Q: The target is a MerR family transcriptional regulator from Streptomyces.

Target sequence: MSWEKDFSELAEEYFPGSSQKIPRRQPSELALVRSAPKEPESWDANPRKYEINGQLYEFFTIGHLAAALGKATVTIRLWEQQGFIPNPDRSPSAHADKRHRIYSRAQIEGIVRIAGEEGILYAARPRIRNTRFADRVLDLFIELAKSDPQNGAVPLEEAA

Starting minibinder: SAEQELANTYFDVAAEEGLTRAEKLEAYNVFMRFAPQLLALFQIAPGDPGRFIRFLRKLMRLIRRRVRAAERAARRARGQ

A: All structures and outcomes here are computed rather than measured, with changes in binding reflecting how a structure prediction model rates each variant's interface.

Q: What happens with aspartate in place of the binder's Tyr28 and proline in place of its Arg54?

A: The model finds this variant far less likely to bind, so the starting sequence remains the working design. Tyr28 normally lies against target Pro86, Leu138, Phe141 and Ile142, and Arg54 against target Tyr14. The variant cannot be placed reliably. A charge facing a hydrophobic patch and a proline within a helix could each be responsible.

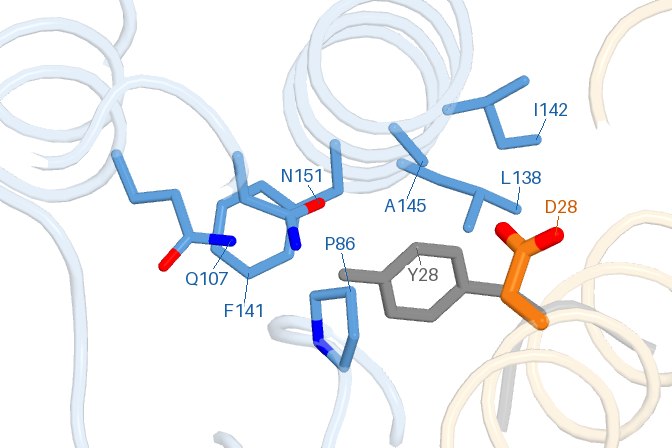
Aspartate in place of Tyr28, overlaid on the earlier pose near target Pro86, Leu138, Phe141 and Ile142, with the old side chain gray, the new one orange and target residues blue. Only one of the repeated predictions is pictured each time, with dashes for its possible hydrogen bonds; the text counts only contacts that most of the models share.

Q: And glutamine in place of Met32, with lysine in place of Ala35?

A: Binding is predicted to be more likely, and both substitutions enter the working design. Met32 only grazes the target, whereas glutamine rests against target Asp89. Lysine reaches the backbone of target Pro149 with a hydrogen bond, where alanine has no lasting contact. Longer polar side chains may suit this region, though their contributions are not separated.

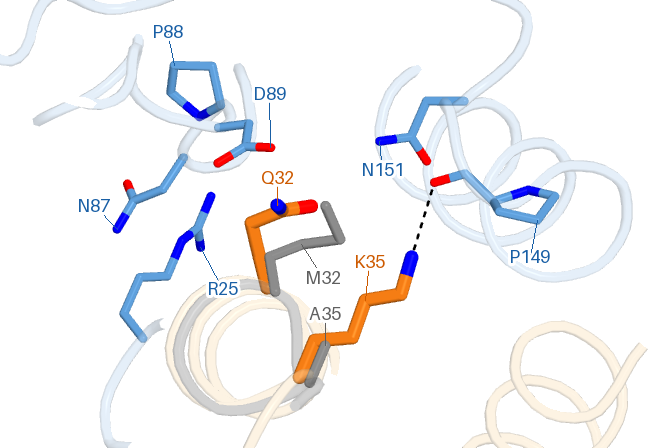
Glutamine in place of Met32 and lysine in place of Ala35, near target Pro88, Asp89 and Pro149.

Q: What about arginine in place of Leu25 and leucine in place of Val30?

A: This pair is much less likely to bind, by the model, and is dropped. Arginine keeps Leu25's contacts with target Gly83 and Leu138 but loses Pro86, while position 30 still touches target Trp3. The salt bridge from binder Lys24 to target Asp139 also disappears. Arginine may be a poor match for this nonpolar surface.

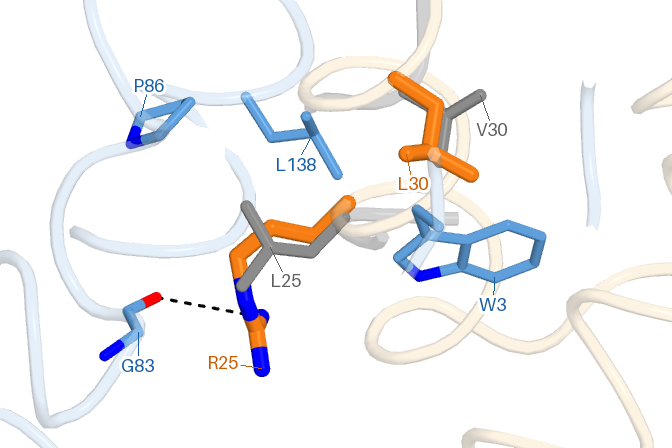
Arginine in place of Leu25 and leucine in place of Val30, with target Trp3, Gly83, Pro86 and Leu138.

Q: How does phenylalanine in place of Tyr28 fare, alongside tyrosine in place of Phe52?

A: The predicted chance of binding falls, so neither stays. Position 28 touches the same four target residues, and position 52 still meets target Phe15. One hydroxyl is removed and another added, but the contacts do not explain the decline.

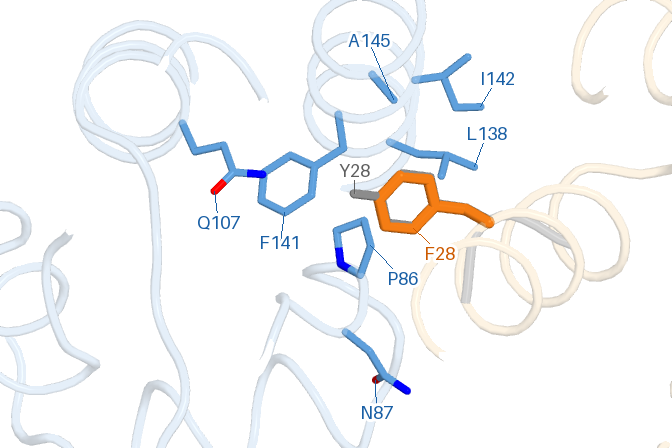
Phenylalanine in place of Tyr28, among target Pro86, Leu138, Phe141 and Ile142.

Q: Suppose the binder has glutamine in place of Asn29 and arginine in place of Lys58?

A: The model rates it less likely to bind, and the working design stands. Glutamine preserves the hydrogen bond to the backbone of target Asn87. Arginine adds a salt bridge to target Glu13 and a hydrogen bond to target Tyr14. However, binder Gln32 and Ala45 lose touch with target Asp89 and Phe15, respectively, which may outweigh those gains.

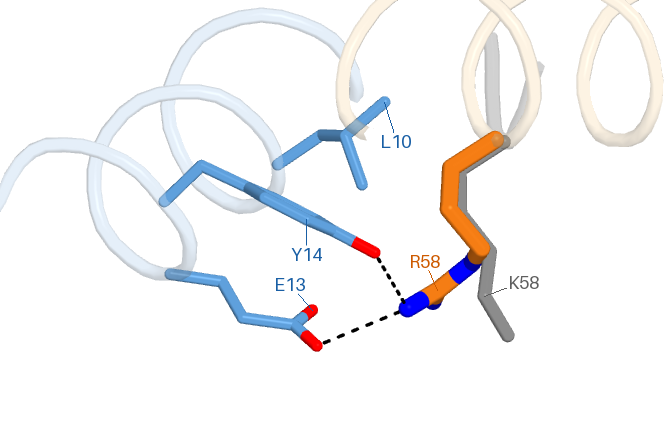
Arginine in place of Lys58, beside target Leu10, Glu13 and Tyr14.

Q: What if glutamine in place of Asn29 comes with glycine in place of Ala40?

A: Binding becomes far less likely in the prediction, and both are discarded. Glutamine again bonds to target Asn87, but glycine largely gives up alanine's contact with target Ile22, and binder Arg54 leaves target Tyr14. Glycine may loosen the helix, although glutamine is also suspect, being shared with the previous step.

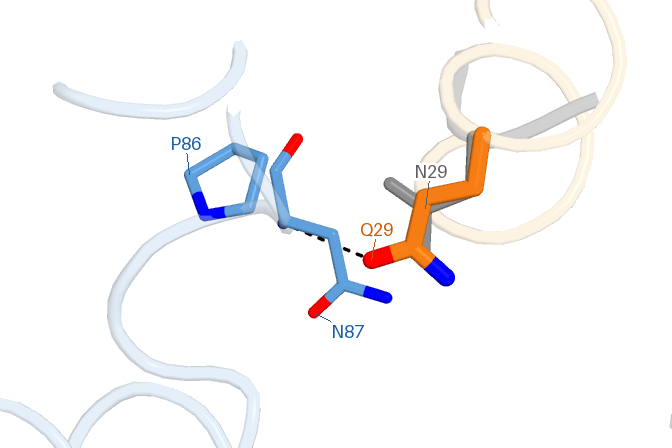
Glutamine in place of Asn29, next to target Pro86 and Asn87.

Q: How about phenylalanine in place of both Asn29 and Leu41?

A: By the model, this variant is far less likely to bind, so it is set aside. Phe41 extends beyond leucine's contact with target Phe15 to Phe7, Ala11, Ser18 and Ile22. Phe29 touches target Trp3 and Asn87 but loses the backbone hydrogen bond, and binder Lys24 loses its packing and salt bridge. Those losses may cost more than the added hydrophobic contact returns.

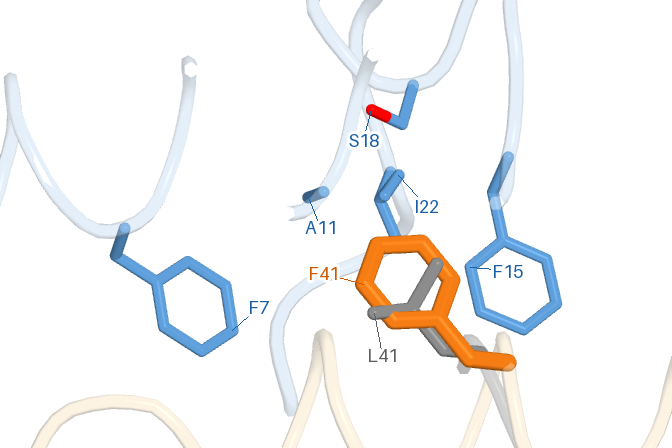
Phenylalanine in place of Leu41, with target Phe7, Ala11, Phe15, Ser18 and Ile22.

Q: What comes of threonine in place of Asn8 and leucine in place of Arg66?

A: The result is more likely to bind, by the model, and becomes the working design. Threonine only brushes target Lys146, which asparagine rests against. Leucine stays on target Trp3 but gives up arginine's salt bridge to target Asp6 and hydrogen bond to the backbone of target Met1. These losses leave the improvement unexplained.

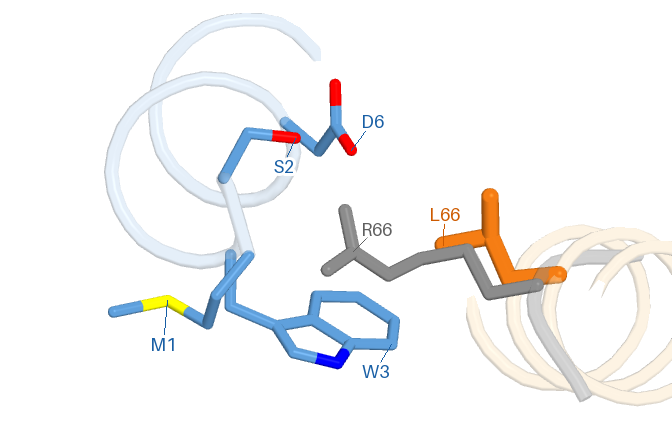
Leucine in place of Arg66, near target Met1, Trp3 and Asp6.

Q: And glutamate in place of Gln4, with methionine in place of Gln32?

A: That step makes predicted binding less likely and is not kept. Glutamate stays against target Ser147 and Pro149 without glutamine's hydrogen bond to the Ser147 backbone. Methionine still touches target Asp89 but loses the hydrogen bond there, along with contact to target Pro88. Either amide's ability to donate a hydrogen bond may matter.

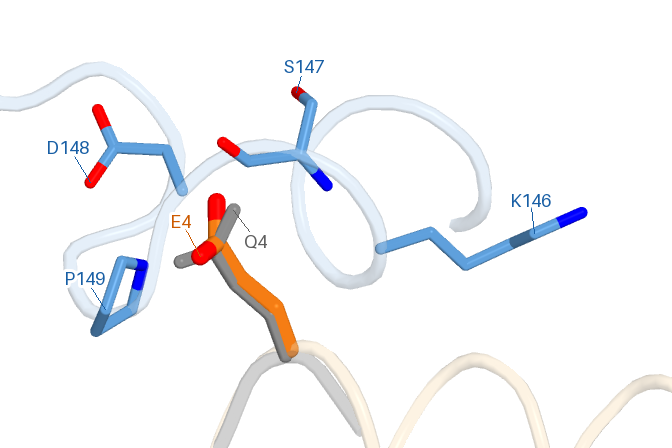
Glutamate in place of Gln4, alongside target Lys146, Ser147 and Pro149.

Q: What about leucine in place of Gln32 and isoleucine in place of Phe55?

A: The model finds binding about as likely as before, and the working design is unchanged. Leucine lies along target Asn87, Pro88 and Asp89 without a hydrogen bond. Isoleucine loses the ring's contacts with target Phe7, Leu10, Ala11, Tyr14 and Phe15, and the binder shifts position. Why so much lost contact costs so little is unclear.

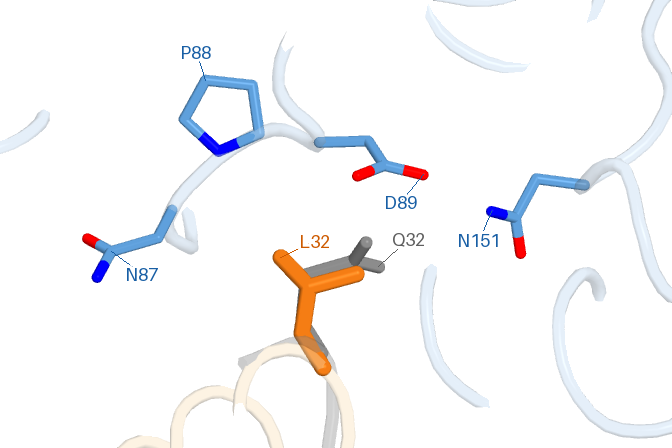
Leucine in place of Gln32, by target Asn87, Pro88 and Asp89.

Q: What follows from arginine in place of both Lys58 and Leu66?

A: The computed likelihood of binding hardly moves, so neither is adopted. Both positions keep their packing, while Arg58 adds bonds to target Glu13 and Tyr14, and Arg66 restores the salt bridge to target Asp6. Such surface pairs may gain little because water competes for the charges.

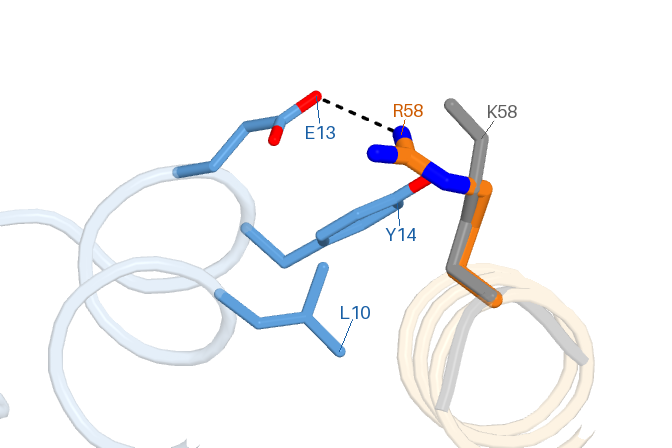
Arginine in place of Lys58, with target Leu10, Glu13 and Tyr14.

Q: And methionine in place of Gln32, plus aspartate in place of Leu62?

A: This variant is predicted to be about equally likely to bind and is not carried forward. Methionine again forfeits the hydrogen bond to target Asp89, and aspartate only skims target Trp3, where leucine sits closely. Since methionine seems tolerated here, binder Glu4 may explain the earlier decline.

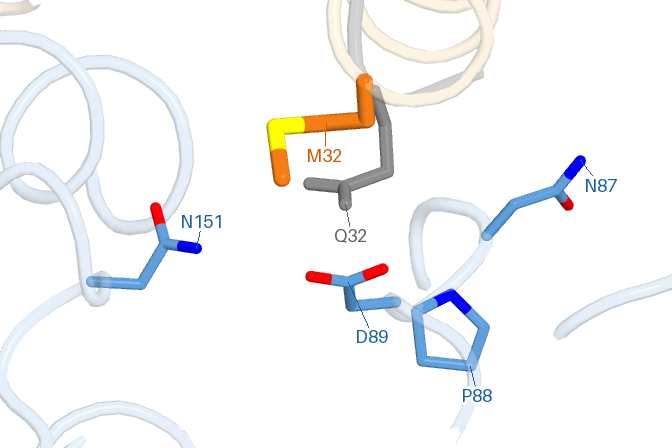
Methionine in place of Gln32, near target Asn87, Pro88 and Asp89.

Q: How do methionine in place of Tyr28 and tryptophan in place of Leu38 fare?

A: They leave the binder much less likely to bind in the model, and both are dropped. Methionine keeps most of tyrosine's contacts but misses target Ile142, while binder Lys24 comes away from target Leu138 and Ile142. Tryptophan, like leucine, meets target Phe7. Poorer coverage of the patch around target Ile142 is a plausible cause, though tryptophan's bulk could contribute.

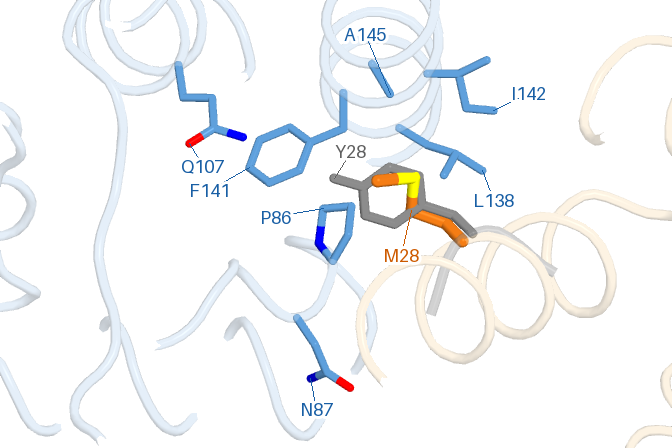
Methionine in place of Tyr28, facing target Pro86, Leu138, Phe141 and Ile142.

Q: What of glutamine in place of Lys24 and lysine in place of Ala45?

A: Binding is no more or less likely to any clear degree, by the model, so the working design stands. Glutamine loses the salt bridge to target Asp139 and most of the neighboring packing, suggesting that Lys24's contacts are dispensable and cannot alone explain earlier declines. In the binder's loop, position 45 goes from grazing target Phe15 to having no stable partner.

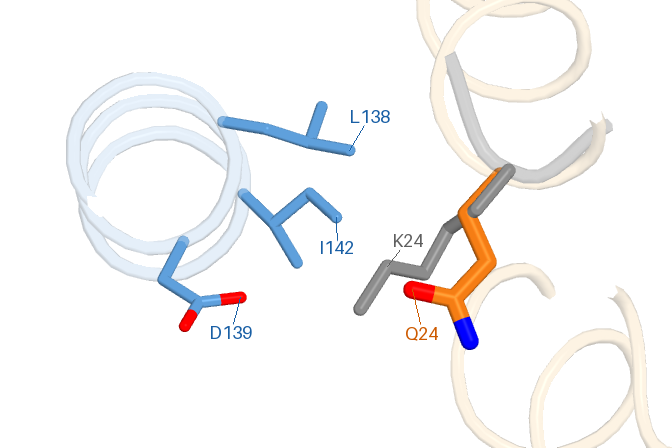
Glutamine in place of Lys24, beside target Leu138, Asp139 and Ile142.

Q: Suppose there is serine in place of Phe11 and leucine in place of Lys35?

A: The modelled chance of binding drops sharply, and neither is retained. Small, polar serine scarcely reaches target Ile142 and Lys146, which the phenyl ring covers. Leucine cannot make lysine's hydrogen bond to target Pro149, and binder Gln32 also parts from target Asp89. Either substitution could account for the drop.

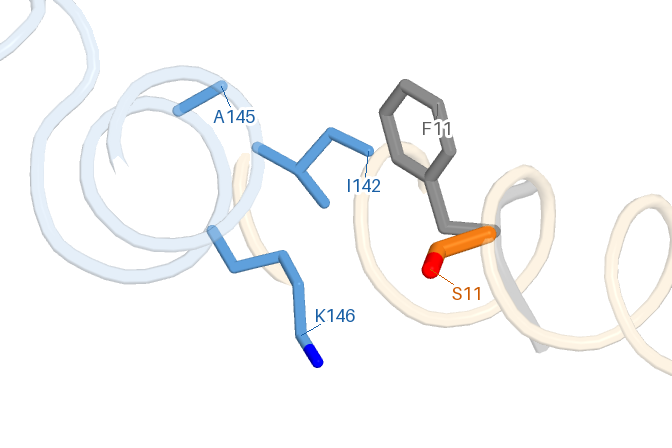
Serine in place of Phe11, opposite target Ile142, Ala145 and Lys146.

Q: What about histidine in place of Asn29 with phenylalanine in place of Leu41?

A: The model judges this pair more likely to bind, and both join the working design. Histidine keeps the hydrogen bond to the backbone of target Asn87, and binder Gln32 gains one there while losing some packing. Phe41 reaches target Phe7, Ala11 and Ser18 as well as Phe15. The contrast with the earlier double phenylalanine variant suggests that hydrogen bonding at position 29 matters, although binder positions 8 and 66 also differ.

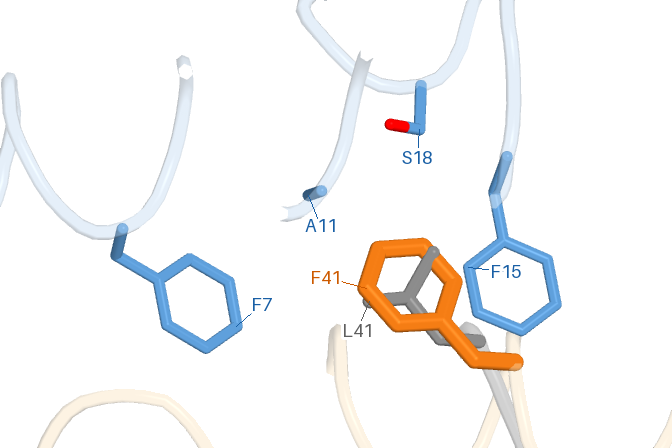
Phenylalanine in place of Leu41, among target Phe7, Ala11, Phe15 and Ser18.

Q: And leucine in place of Gln37, with arginine in place of Leu59?

A: Predicted binding stays about as likely, and neither is taken up. Both positions lose contact with target Phe7, position 59 also leaves target Leu10, and binder Phe55 covers less of that target helix. The contacts do not account for this tolerance.

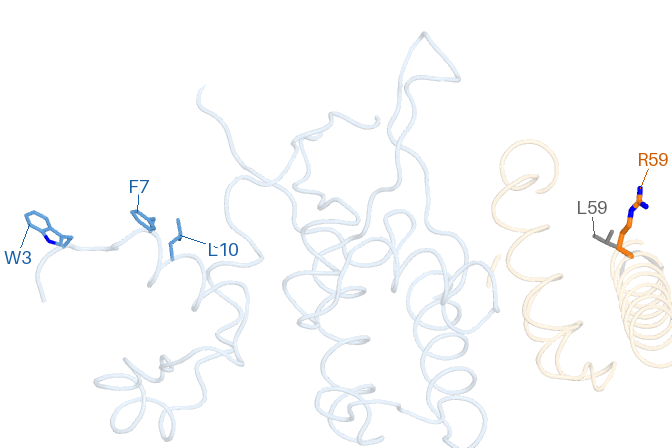
Arginine in place of Leu59, near target Trp3, Phe7 and Leu10.

Q: What happens with tyrosine in place of Phe34 and tryptophan in place of Phe41?

A: The model gives a similar likelihood of binding, so the working design holds. Tyrosine gains a hydrogen bond to target Trp3 but leaves Glu4, and tryptophan gains one to target Ser18. Meanwhile, binder Glu26 loses its bond to target Trp3, and binder Gln37 and Leu38 leave target Phe7. Gains and losses may cancel.

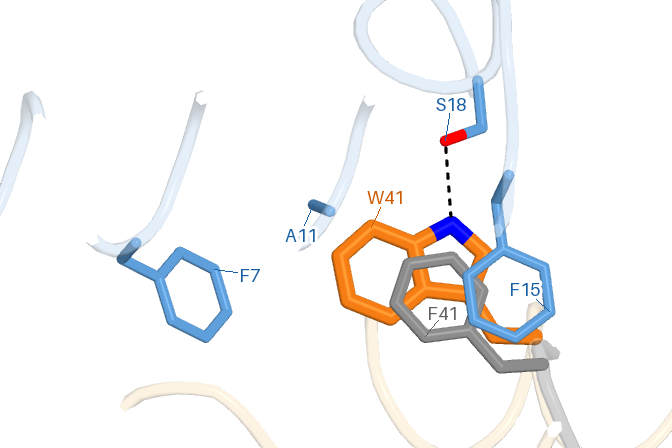
Tryptophan in place of Phe41, with target Phe7, Ala11, Phe15 and Ser18.

Q: How about glycine in place of Ala40 and leucine in place of Phe41?

A: This step leaves binding roughly as likely, by the model, and is not kept. Neither alanine nor glycine makes much contact, and leucine touches only target Phe15 and Ile22, giving up the ring's wider reach. This hints that His29 matters more than Phe41 in their joint gain, and Gln29 more than Gly40 in their joint loss.

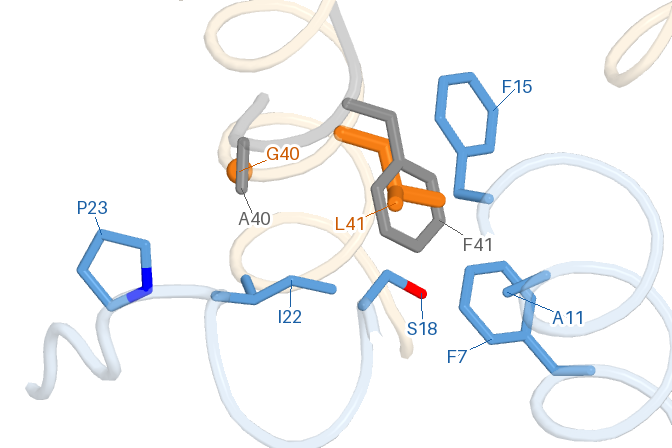
Leucine in place of Phe41 and glycine in place of Ala40, near target Phe7, Phe15 and Ile22.

Q: Which design is best overall?

A: It is the working design carrying Thr8, His29, Gln32, Lys35, Phe41 and Leu66. The model finds it far more likely to bind than the starting design and is confident in its interface.

Final sequence: SAEQELATTYFDVAAEEGLTRAEKLEAYHVFQRFKPQLLAFFQIAPGDPGRFIRFLRKLMRLIRRLVRAAERAARRARGQ

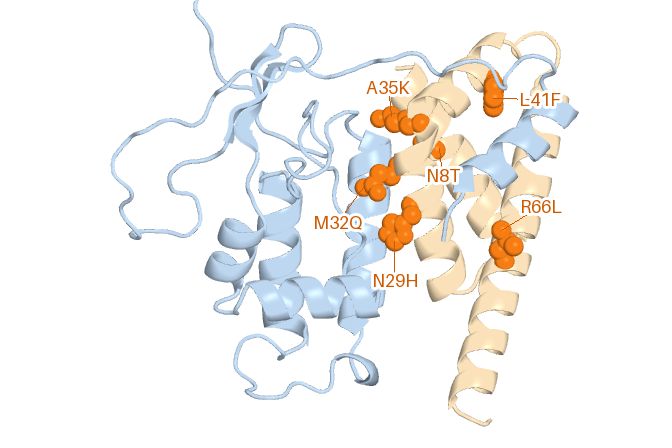
The whole final complex, with the target pale blue, the binder pale orange and side chains that differ from the start as orange spheres.

Q: What does this target want from a binder?

A: The predictions favor covering two hydrophobic surfaces, though paired substitutions make individual roles tentative. The patch around target Pro86, Leu138, Phe141 and Ile142 appears the more demanding. It favors binder Phe11, Leu25 and Tyr28, and every step altering one of them lowers the predicted chance of binding. The target helix bearing Trp3 and Phe7, with nearby Phe15, meets aromatic and aliphatic side chains at binder positions 34, 38, 41, 55 and 59, and seems more forgiving.

Hydrogen bond donors that reach the target backbone also appear favored: binder Gln4 to Ser147, His29 to Asn87 and Lys35 to Pro149. Glutamine suits binder position 32, though it seems replaceable.

The predictions argue against charged or small side chains on the demanding patch, proline within a helix, and glutamine or phenylalanine at binder position 29. Extra salt bridges to target Asp6 and Glu13 bring no evident predicted benefit.